Side-chain changes in a minibinder against the ACT domain protein FE782_04525

Target sequence: MGKQQSTPRGRYGALGTESKESRPAKPERPATLYVVRDDILPEALVKTLQVKDLLARGLAATVHEATEQVGLSRSAYYKYRDGIFPLSRFERERIVTISIDLEHRSGVLSRVLSMVAAYEGNVLTIHQTIPLQGVANVVLTVETGAEPEALTALVTAVRSADGVRKAVVIGQG

Starting binder sequence: DRRRERAAERYVLRRVRRFMRSSPRRRILTLRVRLGPGSFQELFLAIAEIPGPDFALDLEGKGDEFSLTLTRARER

The two are predicted to dock like this:
């Protein structure tokens, strides 16, 4: 019976691929990007996206395996790999601004922030006004990768929480 | 690391509590600190619950640094 069942502290992050996060951009200009419906794309590009999806989900362990499953040559995969991405990747981390009027009393704001965290939102900024007549306006800027339906559910839940008078999305990137 | 982050959090809370007890003529407190990403929301909540006069609060995080500005309500 293993007592090493203690918290597995990021055993999987031991690789230290941390260099990716430091993005102090080497002075390289970004390429122009476009949005295109998949039914207009050449088949090889659609298949490249399918290969990337299999690898990202762990449904194939190697490029060779993934390309075999999809019916795409490895040379075609490498040709297109770094030039095509699903739209959801670029919308995965959106910046949303939410304005909330809440009663200025203990517990209300913490409940709202807990709801944001439960929807996998990362709060980047918080602006709270001086309360007037017991009500404060709080503007949150939230980075989220959640689907648009989840954002709607979050705002609806916040609006319904005890002590919240109003909640509305006032900006998205 | 976590010990330094906890110490920084305690420092910020101490500074804010002192500000909230200070003369009403001191209208603004501005701090910049390094905190881990998980400390941002907890610190905001702790600050928001400090007893004292009403204030406006601006908190922005960027990486492991954040800026805090508290502005005291004017009397009348």
């Amino acid at each position: 019976m293993g007592k090493q069942q203690s918290t597995p502290r990021g055993r999987y992050g031991a690789l230290g691929t941390e260099s990716k996060e430091s993005r102090p951009a080497k002075p390289e200009r970004p390429a122009t990007l476009y949005v295109v419906r998949d039914d207009i794309l050449p088949e090889a590009l659609v298949k490249t996206l399918q290969v990337k999806d299999l690898l990202a989900r762990g449904l194939a362990a190697t490029v060779h395996e993934a390309t075999e499953q999809v019916g795409l040559s490895r040379s075609a995969y490498y040709k297109y790999r770094d030039g095509i991405f699903p739209l959801s990747r670029f919308e995965r981390e959106r910046i949303v601004t939410i304005s909330i009027d809440l009663e200025h009393r203990s517990g209300v704001l913490s409940r709202v922030l807990s709801m944001v965290a439960a929807y996998e939102g990362n709060v980047l900024t918080i602006h709270q006004t001086i309360p007037l007549q017991g009500v404060a306006n709080v503007v949150l800027t939230v980075e989220t990768g959640a689907e648009p339906e989840a954002l709607t559910a979050l705002v609806t839940a916040v609006r319904s929480a005890d002590g919240v008078r109003k909640a509305v999305v006032i900006g998205q990137g | 690391d976590r010990r330094r982050e906890r110490a920084a959090e305690r420092y910020v809370l101490r500074r804010v509590r002192r500000f909230m007890r200070s003369s009403p003529r001191r209208r603004i407190l501005t701090l910049r600190v390094r905190l881990g990403p998980g400390s941002f929301q907890e610190l905001f909540l702790a600050i928001a619950e400090i007893p004292g006069p009403d204030f406006a609060l601006d908190l922005e995080g960027k990486g492991d640094e954040f800026s805090l500005t508290l502005t005291r309500a004017r009397e009348r």

The target is the UPF0735 ACT domain-containing protein FE782_04525 from Paenibacillaceae. The site comprises a strand from Asn122 to Gln128, a neighboring helix and nearby loops. The binder has 76 residues, so every residue numbered above 100 belongs to the target.

At the start, the binder's second strand pairs with the target strand through backbone hydrogen bonds: Leu57 with Gln128, Leu59 with Ile126, and Gly61 with Leu124. From the binder's second helix, Phe40, Phe44 and Leu45 cover a largely nonpolar patch that includes Leu109, Leu113, Val123 and Ile126.

All structures and outcomes here are computed rather than measured, and real binding may differ. Each design is made from the running best, initially the starting binder, and compared with it.

Q: What happens with serine in place of Asp58 and histidine in place of Glu60, both on the second strand?

A: Predicted affinity decreases. Ser58 keeps a hydrogen bond to the target's His127 but loses the aspartate's close packing there, while His60 rests against Thr125 as the glutamate does. Both changes remove a negative charge, and this design cannot separate their effects.

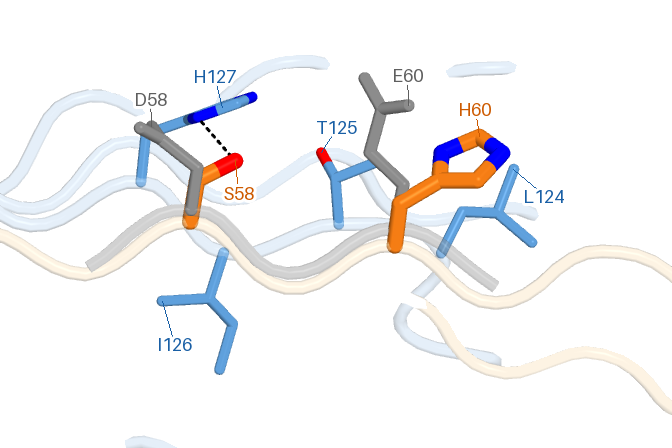
Serine at 58 and histidine at 60 beside Thr125 and His127, with old side chains gray, new ones orange and target residues blue. Each close-up shows one of several predicted models, with close polar atoms joined by dashes; the discussion ignores those that don't recur across predictions.

Q: What about arginine in place of Leu59, in the middle of that strand?

A: The design is expected to be a much weaker binder. Leu59 pairs with the backbone of Ile126, whereas the arginine version cannot be placed reliably on the target. A long, charged side chain probably fits poorly in these nonpolar surroundings.

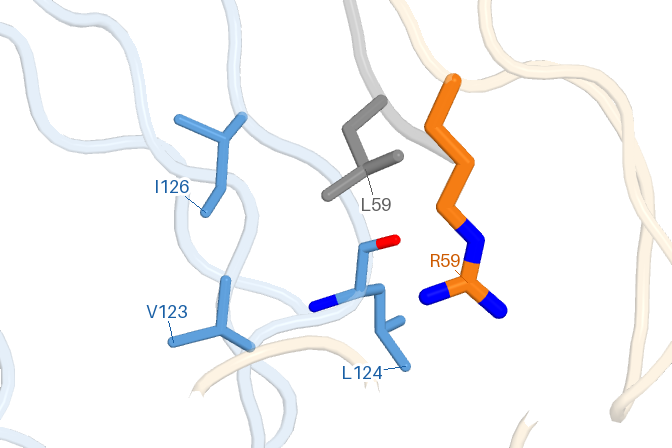
Arginine in place of Leu59, overlaid on the earlier pose near Val123, Leu124 and Ile126.

Q: How does isoleucine in place of Ala56, earlier in the strand, fare?

A: The change is computed to be unfavorable. Alanine only grazes Gln128, Thr129 and Ile130, and with isoleucine the arrangement of the complex becomes uncertain. There may be too little room for a branched side chain, though the contacts cannot confirm this.

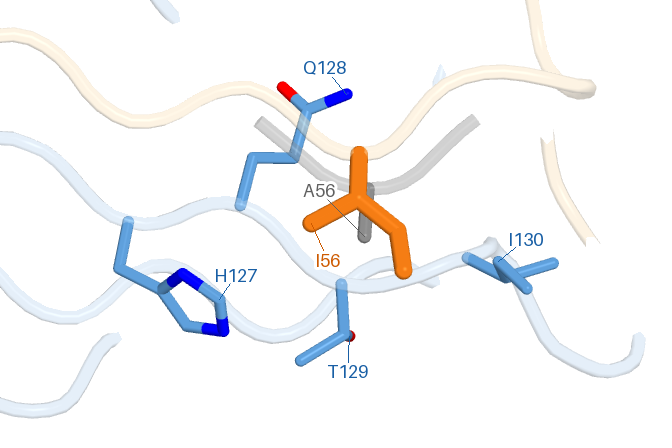
Isoleucine in place of Ala56, with Gln128, Thr129 and Ile130.

Q: What does tyrosine in place of Gly61, farther along the strand, do?

A: Predicted affinity is about the same, and the running best stays. Either residue makes the backbone hydrogen bond to Leu124. The large ring seems to be tolerated without finding a steady contact of its own.

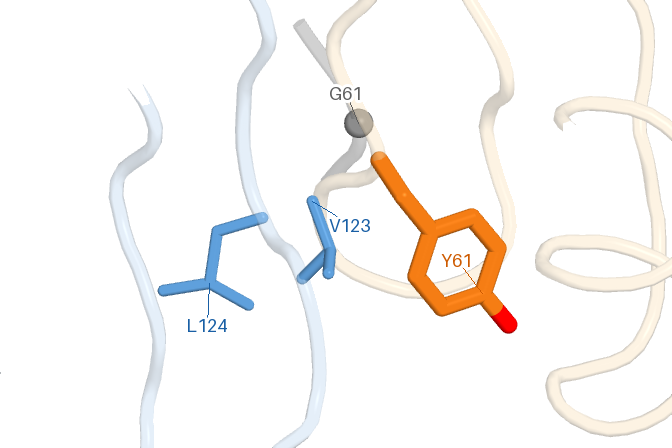
Tyrosine in place of Gly61, beside Val123 and Leu124.

Q: What follows from leucine in place of Ala73, in the loop near the binder's C-terminus?

A: It is predicted to weaken binding. Alanine's methyl group sits against Ile130, while the leucine version has no dependable modelled position. Leucine is also nonpolar, so its size is the likelier difficulty.

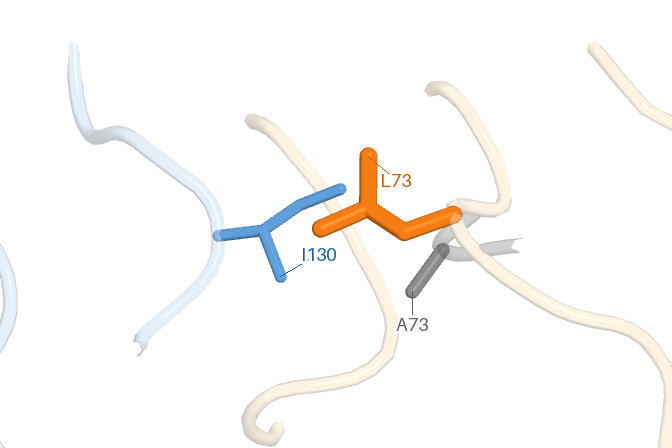
Leucine in place of Ala73, overlaid on the earlier pose beside Ile130.

Q: What does alanine in place of Gly61 do?

A: Predicted affinity increases, and this design becomes the running best. The backbone bond to Leu124 persists, and on the binder's helix Gln41 gains contact with Asn122, and Leu45 with Ser114. Alanine is less flexible than glycine and may steady the strand. Since tyrosine brings no such gain, a small side chain may also matter for how the helix settles.

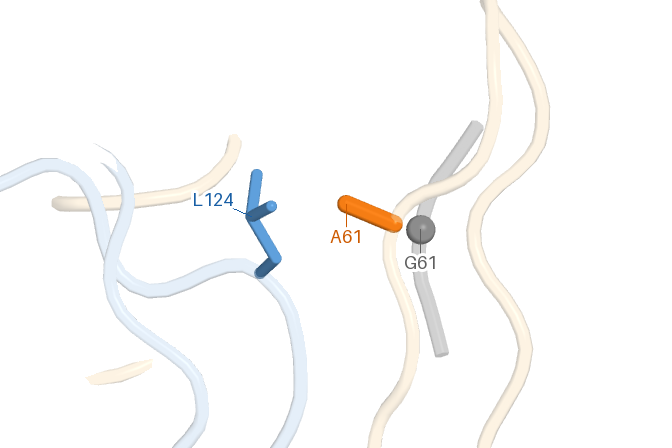
Alanine in place of Gly61, beside Leu124.

Q: How does histidine in place of Leu45, on the second helix, fare?

A: The change is computed to be roughly neutral and is not kept. Leucine lies against Leu113 and Ser114, whereas histidine hydrogen-bonds to Ser110 and Ser114. This face of the target helix offers both hydroxyl groups and nonpolar surface, so one kind of contact plausibly compensates for the other.

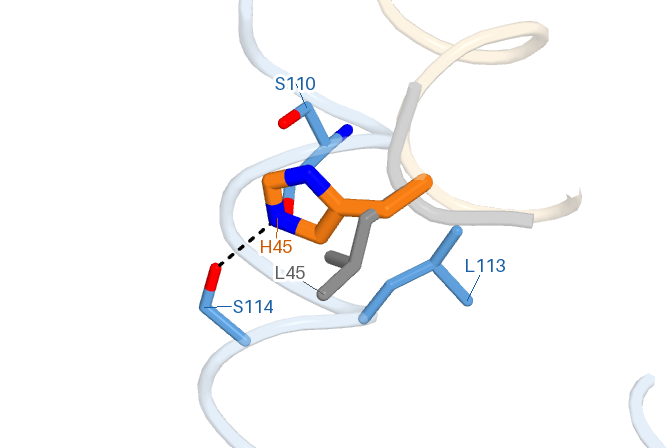
Histidine in place of Leu45, with Ser110, Leu113 and Ser114.

Q: What happens with serine in place of Asp58 and, on the third strand, threonine in place of Glu65?

A: This design is expected to be a weaker binder. Ser58 retains both the hydrogen bond and the packing with His127, and neither residue at 65 steadily touches the target. The helix contacts shift: Phe40 gains Val123, Leu124 and Ile126, Phe44 loses Val123, and Gln41 loses both Asn122 and a hydrogen bond to the Val123 backbone. The cost could lie in this rearrangement or in the lost charges, and neither change can be singled out.

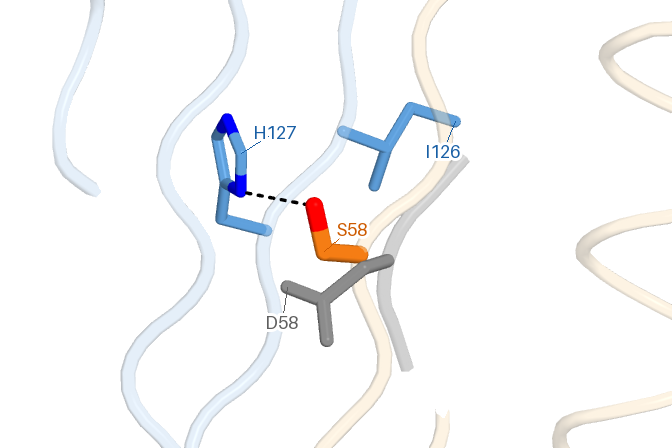
Serine in place of Asp58, beside Ile126 and His127.

Q: What about methionine in place of Leu57, on the second strand?

A: It is predicted to strengthen binding, and Met57 joins Ala61 in the running best. The backbone bond to Gln128 remains, and the methionine now also nestles against that residue. Its flexible, unbranched chain probably reaches a surface that leucine's forked end cannot.

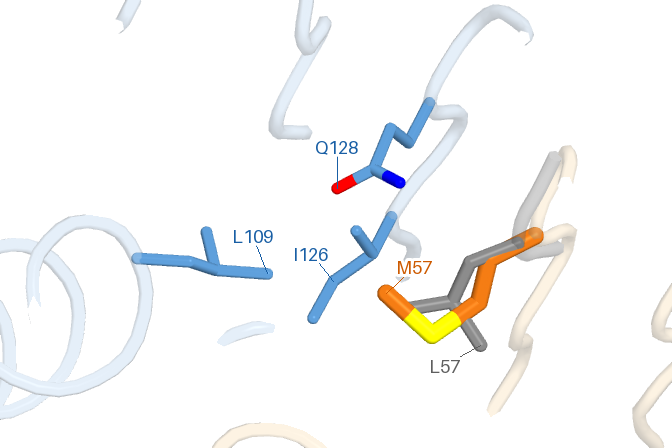
Methionine in place of Leu57, with Leu109, Ile126 and Gln128.

Q: What comes of leucine in place of Phe44, on the second helix, with tryptophan in place of Glu60?

A: Predicted affinity decreases sharply. Phe44 spans Val123 and Ile126, but the smaller leucine reaches only Val123. Trp60 keeps the contact with Thr125, while Gln41 loses its packing against Val123, and Met57 against Gln128. An underfilled hydrophobic center is a reasonable explanation, although the tryptophan may contribute.

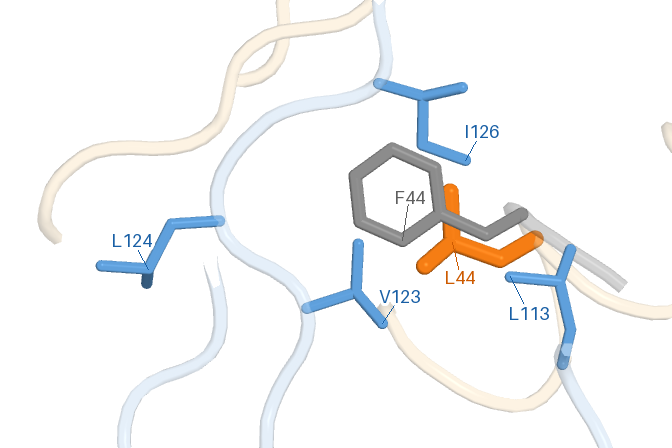
Leucine in place of Phe44, with Leu113, Val123, Leu124 and Ile126.

Q: What does glutamate in place of Asp54, in the loop before the second strand, do?

A: Predicted affinity is essentially unchanged, so Asp54 stays. Glutamate keeps the charge and the contact with Pro131 but gives up the hydrogen bond to His104, while Leu45 gains contact with Ser110. Either that bond is worth little or the new contact offsets its loss.

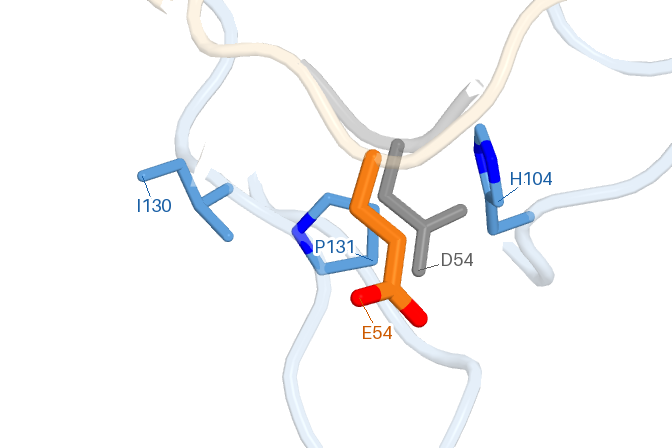
Glutamate in place of Asp54, near His104, Ile130 and Pro131.

Q: How does serine in place of Asp58 fare on its own?

A: It is computed to be unfavorable. The hydrogen bond to His127 survives, but the packing against it goes. Every design with Ser58 falls behind, including the one that retains this packing, which suggests that the carboxylate itself matters. A negatively charged group may suit histidine better than a neutral hydroxyl does.

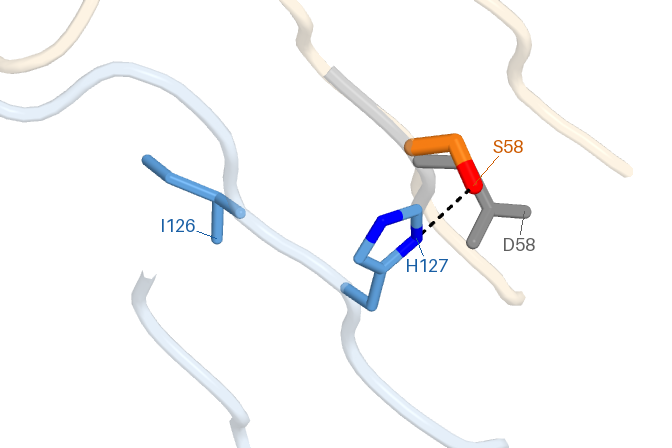
Serine in place of Asp58, shown with Ile126 and His127.

Q: What about phenylalanine in place of Leu59?

A: It is predicted to weaken binding greatly. The backbone bond to Ile126 holds, but leucine's close fit against that residue is lost, and a new hydrogen bond from Gln41 to the Gly121 backbone does not make up for it. Taken with the arginine result, this suggests that the position needs leucine's shape as well as its nonpolar character.

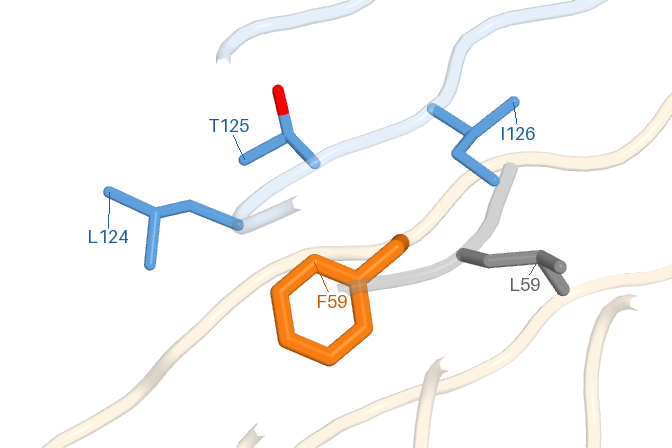
Phenylalanine in place of Leu59, with Leu124, Thr125 and Ile126.

Q: What happens with glycine in place of Asp54 and, on the third strand, isoleucine in place of Thr71?

A: Predicted affinity decreases. Aspartate bonds to His104 and leans on Pro131, while glycine hardly reaches either. Position 71 only brushes Ile130 before and after. The lost loop contacts are a possible cause, but an effect of the isoleucine cannot be excluded.

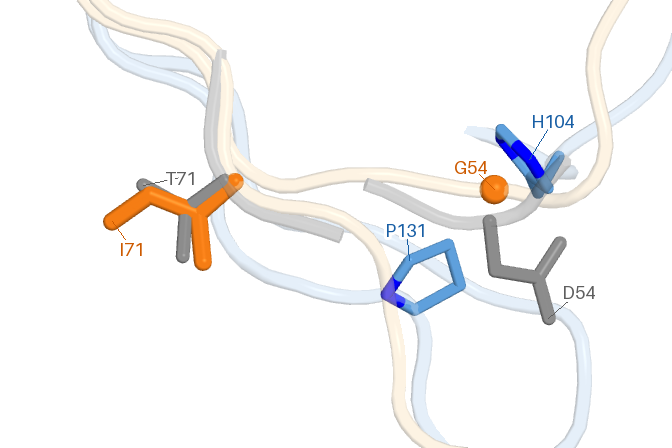
Glycine in place of Asp54 and isoleucine in place of Thr71, with His104 and Pro131.

Q: What follows from tyrosine in place of Met57?

A: The design is expected to be a far weaker binder. Tyrosine keeps both the backbone bond and the packing with Gln128, so the contacts do not explain the drop. Perhaps a rigid ring with a polar tip adapts poorly to a space that methionine can bend into.

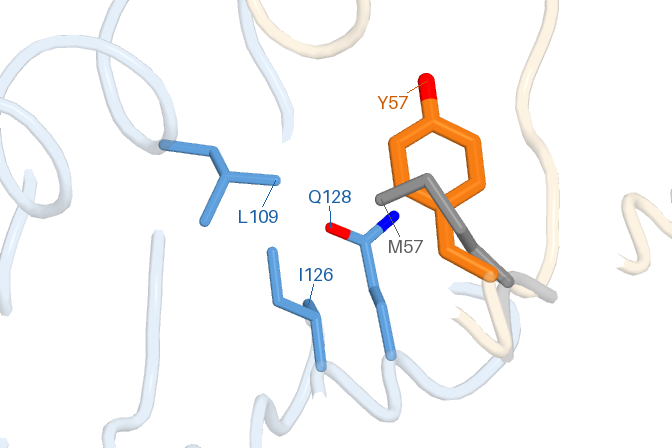
Tyrosine in place of Met57, with Leu109, Ile126 and Gln128.

Q: What comes of histidine in place of Leu45 with methionine in place of Gly52, in the loop after the second helix?

A: The pair is computed to be favorable, and both changes enter the running best. His45 lies against Leu113 and Ser114 as leucine does. Gly52 has no lasting target contact, but Met52 forms a backbone hydrogen bond with His104. Meanwhile Asp54 loses contact with Pro131, and Phe55 loses a backbone hydrogen bond with Gln128. Because His45 alone is neutral in an earlier design, a loop reshaped by Met52 is the likelier source of the gain, though the changes may cooperate.

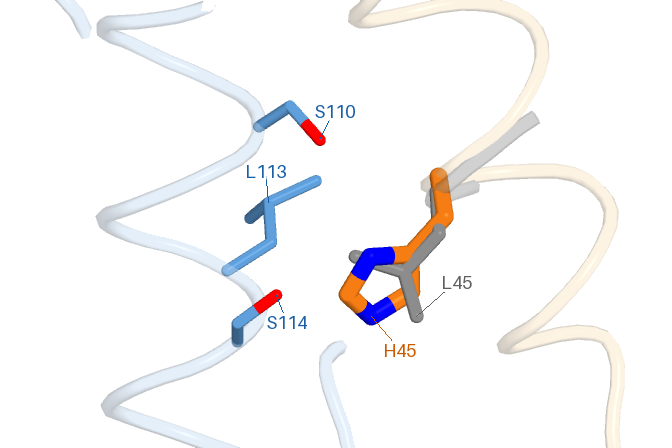
Histidine in place of Leu45, beside Ser110, Leu113 and Ser114.

Q: What happens with lysine in place of Pro37, in the loop before the second helix, and glycine in place of Asp54?

A: Predicted affinity increases, and both changes are carried forward. Neither residue at 37 has a steady target contact. Asp54 by now only skims Ile130, and glycine lightly touches Ile130 and Pro131, so the contacts offer little explanation. Unlike in the earlier Gly54 design, the aspartate has no bond to His104 left to lose, which may make it cheaper to remove. The accompanying change also differs, and neither can take sole credit.

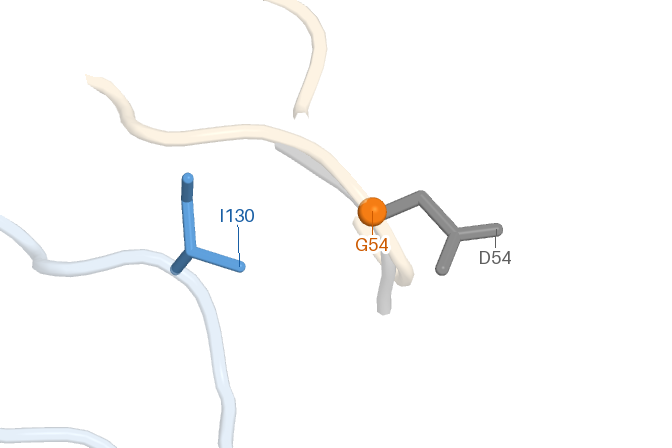
Glycine in place of Asp54, near Ile130.

Q: What does phenylalanine in place of Met52 do?

A: It is predicted to leave binding about the same, and Met52 stays. Both residues make the backbone hydrogen bond with His104, consistent with the loop's path mattering more here than the particular side chain.

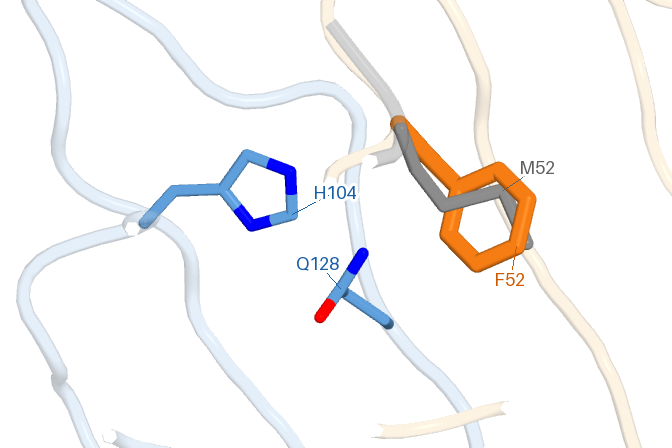
Phenylalanine in place of Met52, with His104 and Gln128.

The best design overall carries Lys37, His45, Met52, Gly54, Met57 and Ala61. It is expected to be a much stronger binder than the starting design, and its interface is modelled with confidence.

Final binder sequence: DRRRERAAERYVLRRVRRFMRSSPRRRILTLRVRLGKGSFQELFHAIAEIPMPGFAMDLEAKGDEFSLTLTRARER

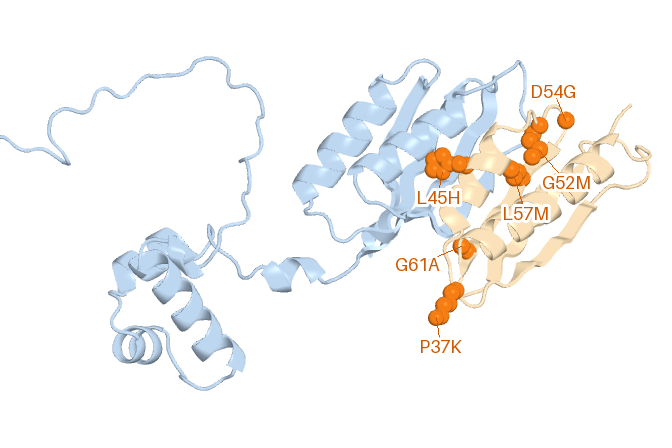
The whole final complex, with the target pale blue, the binder pale orange and side chains that differ from the start as orange spheres.

The predictions favor a binder strand whose backbone pairs at 57, 59 and 61 with the target's Gln128, Ile126 and Leu124. Among the residues tried, they prefer flexible methionine at 57, aspartate at 58 facing His127, leucine at 59 against Ile126, and alanine at 61. Glu60 lies against Thr125, though it is never changed alone.

On the binder's helix, the favored design keeps aromatic Phe44 over Val123, Leu124 and Ile126, with Gln41 bonding to the Val123 backbone and Ala48 against Leu109 and Ser110. Position 45 accepts leucine or histidine. In the following loop, methionine or phenylalanine at 52 supports a backbone bond with His104, and the value of Asp54 appears to depend on its neighbors.

The predictions argue most strongly against arginine or phenylalanine at 59, tyrosine at 57, and leucine at 44 combined with tryptophan at 60. They also disfavor serine at 58 and bulky branched residues in place of the alanines at 56 and 73, where the surface around Ile130 seems to suit small side chains.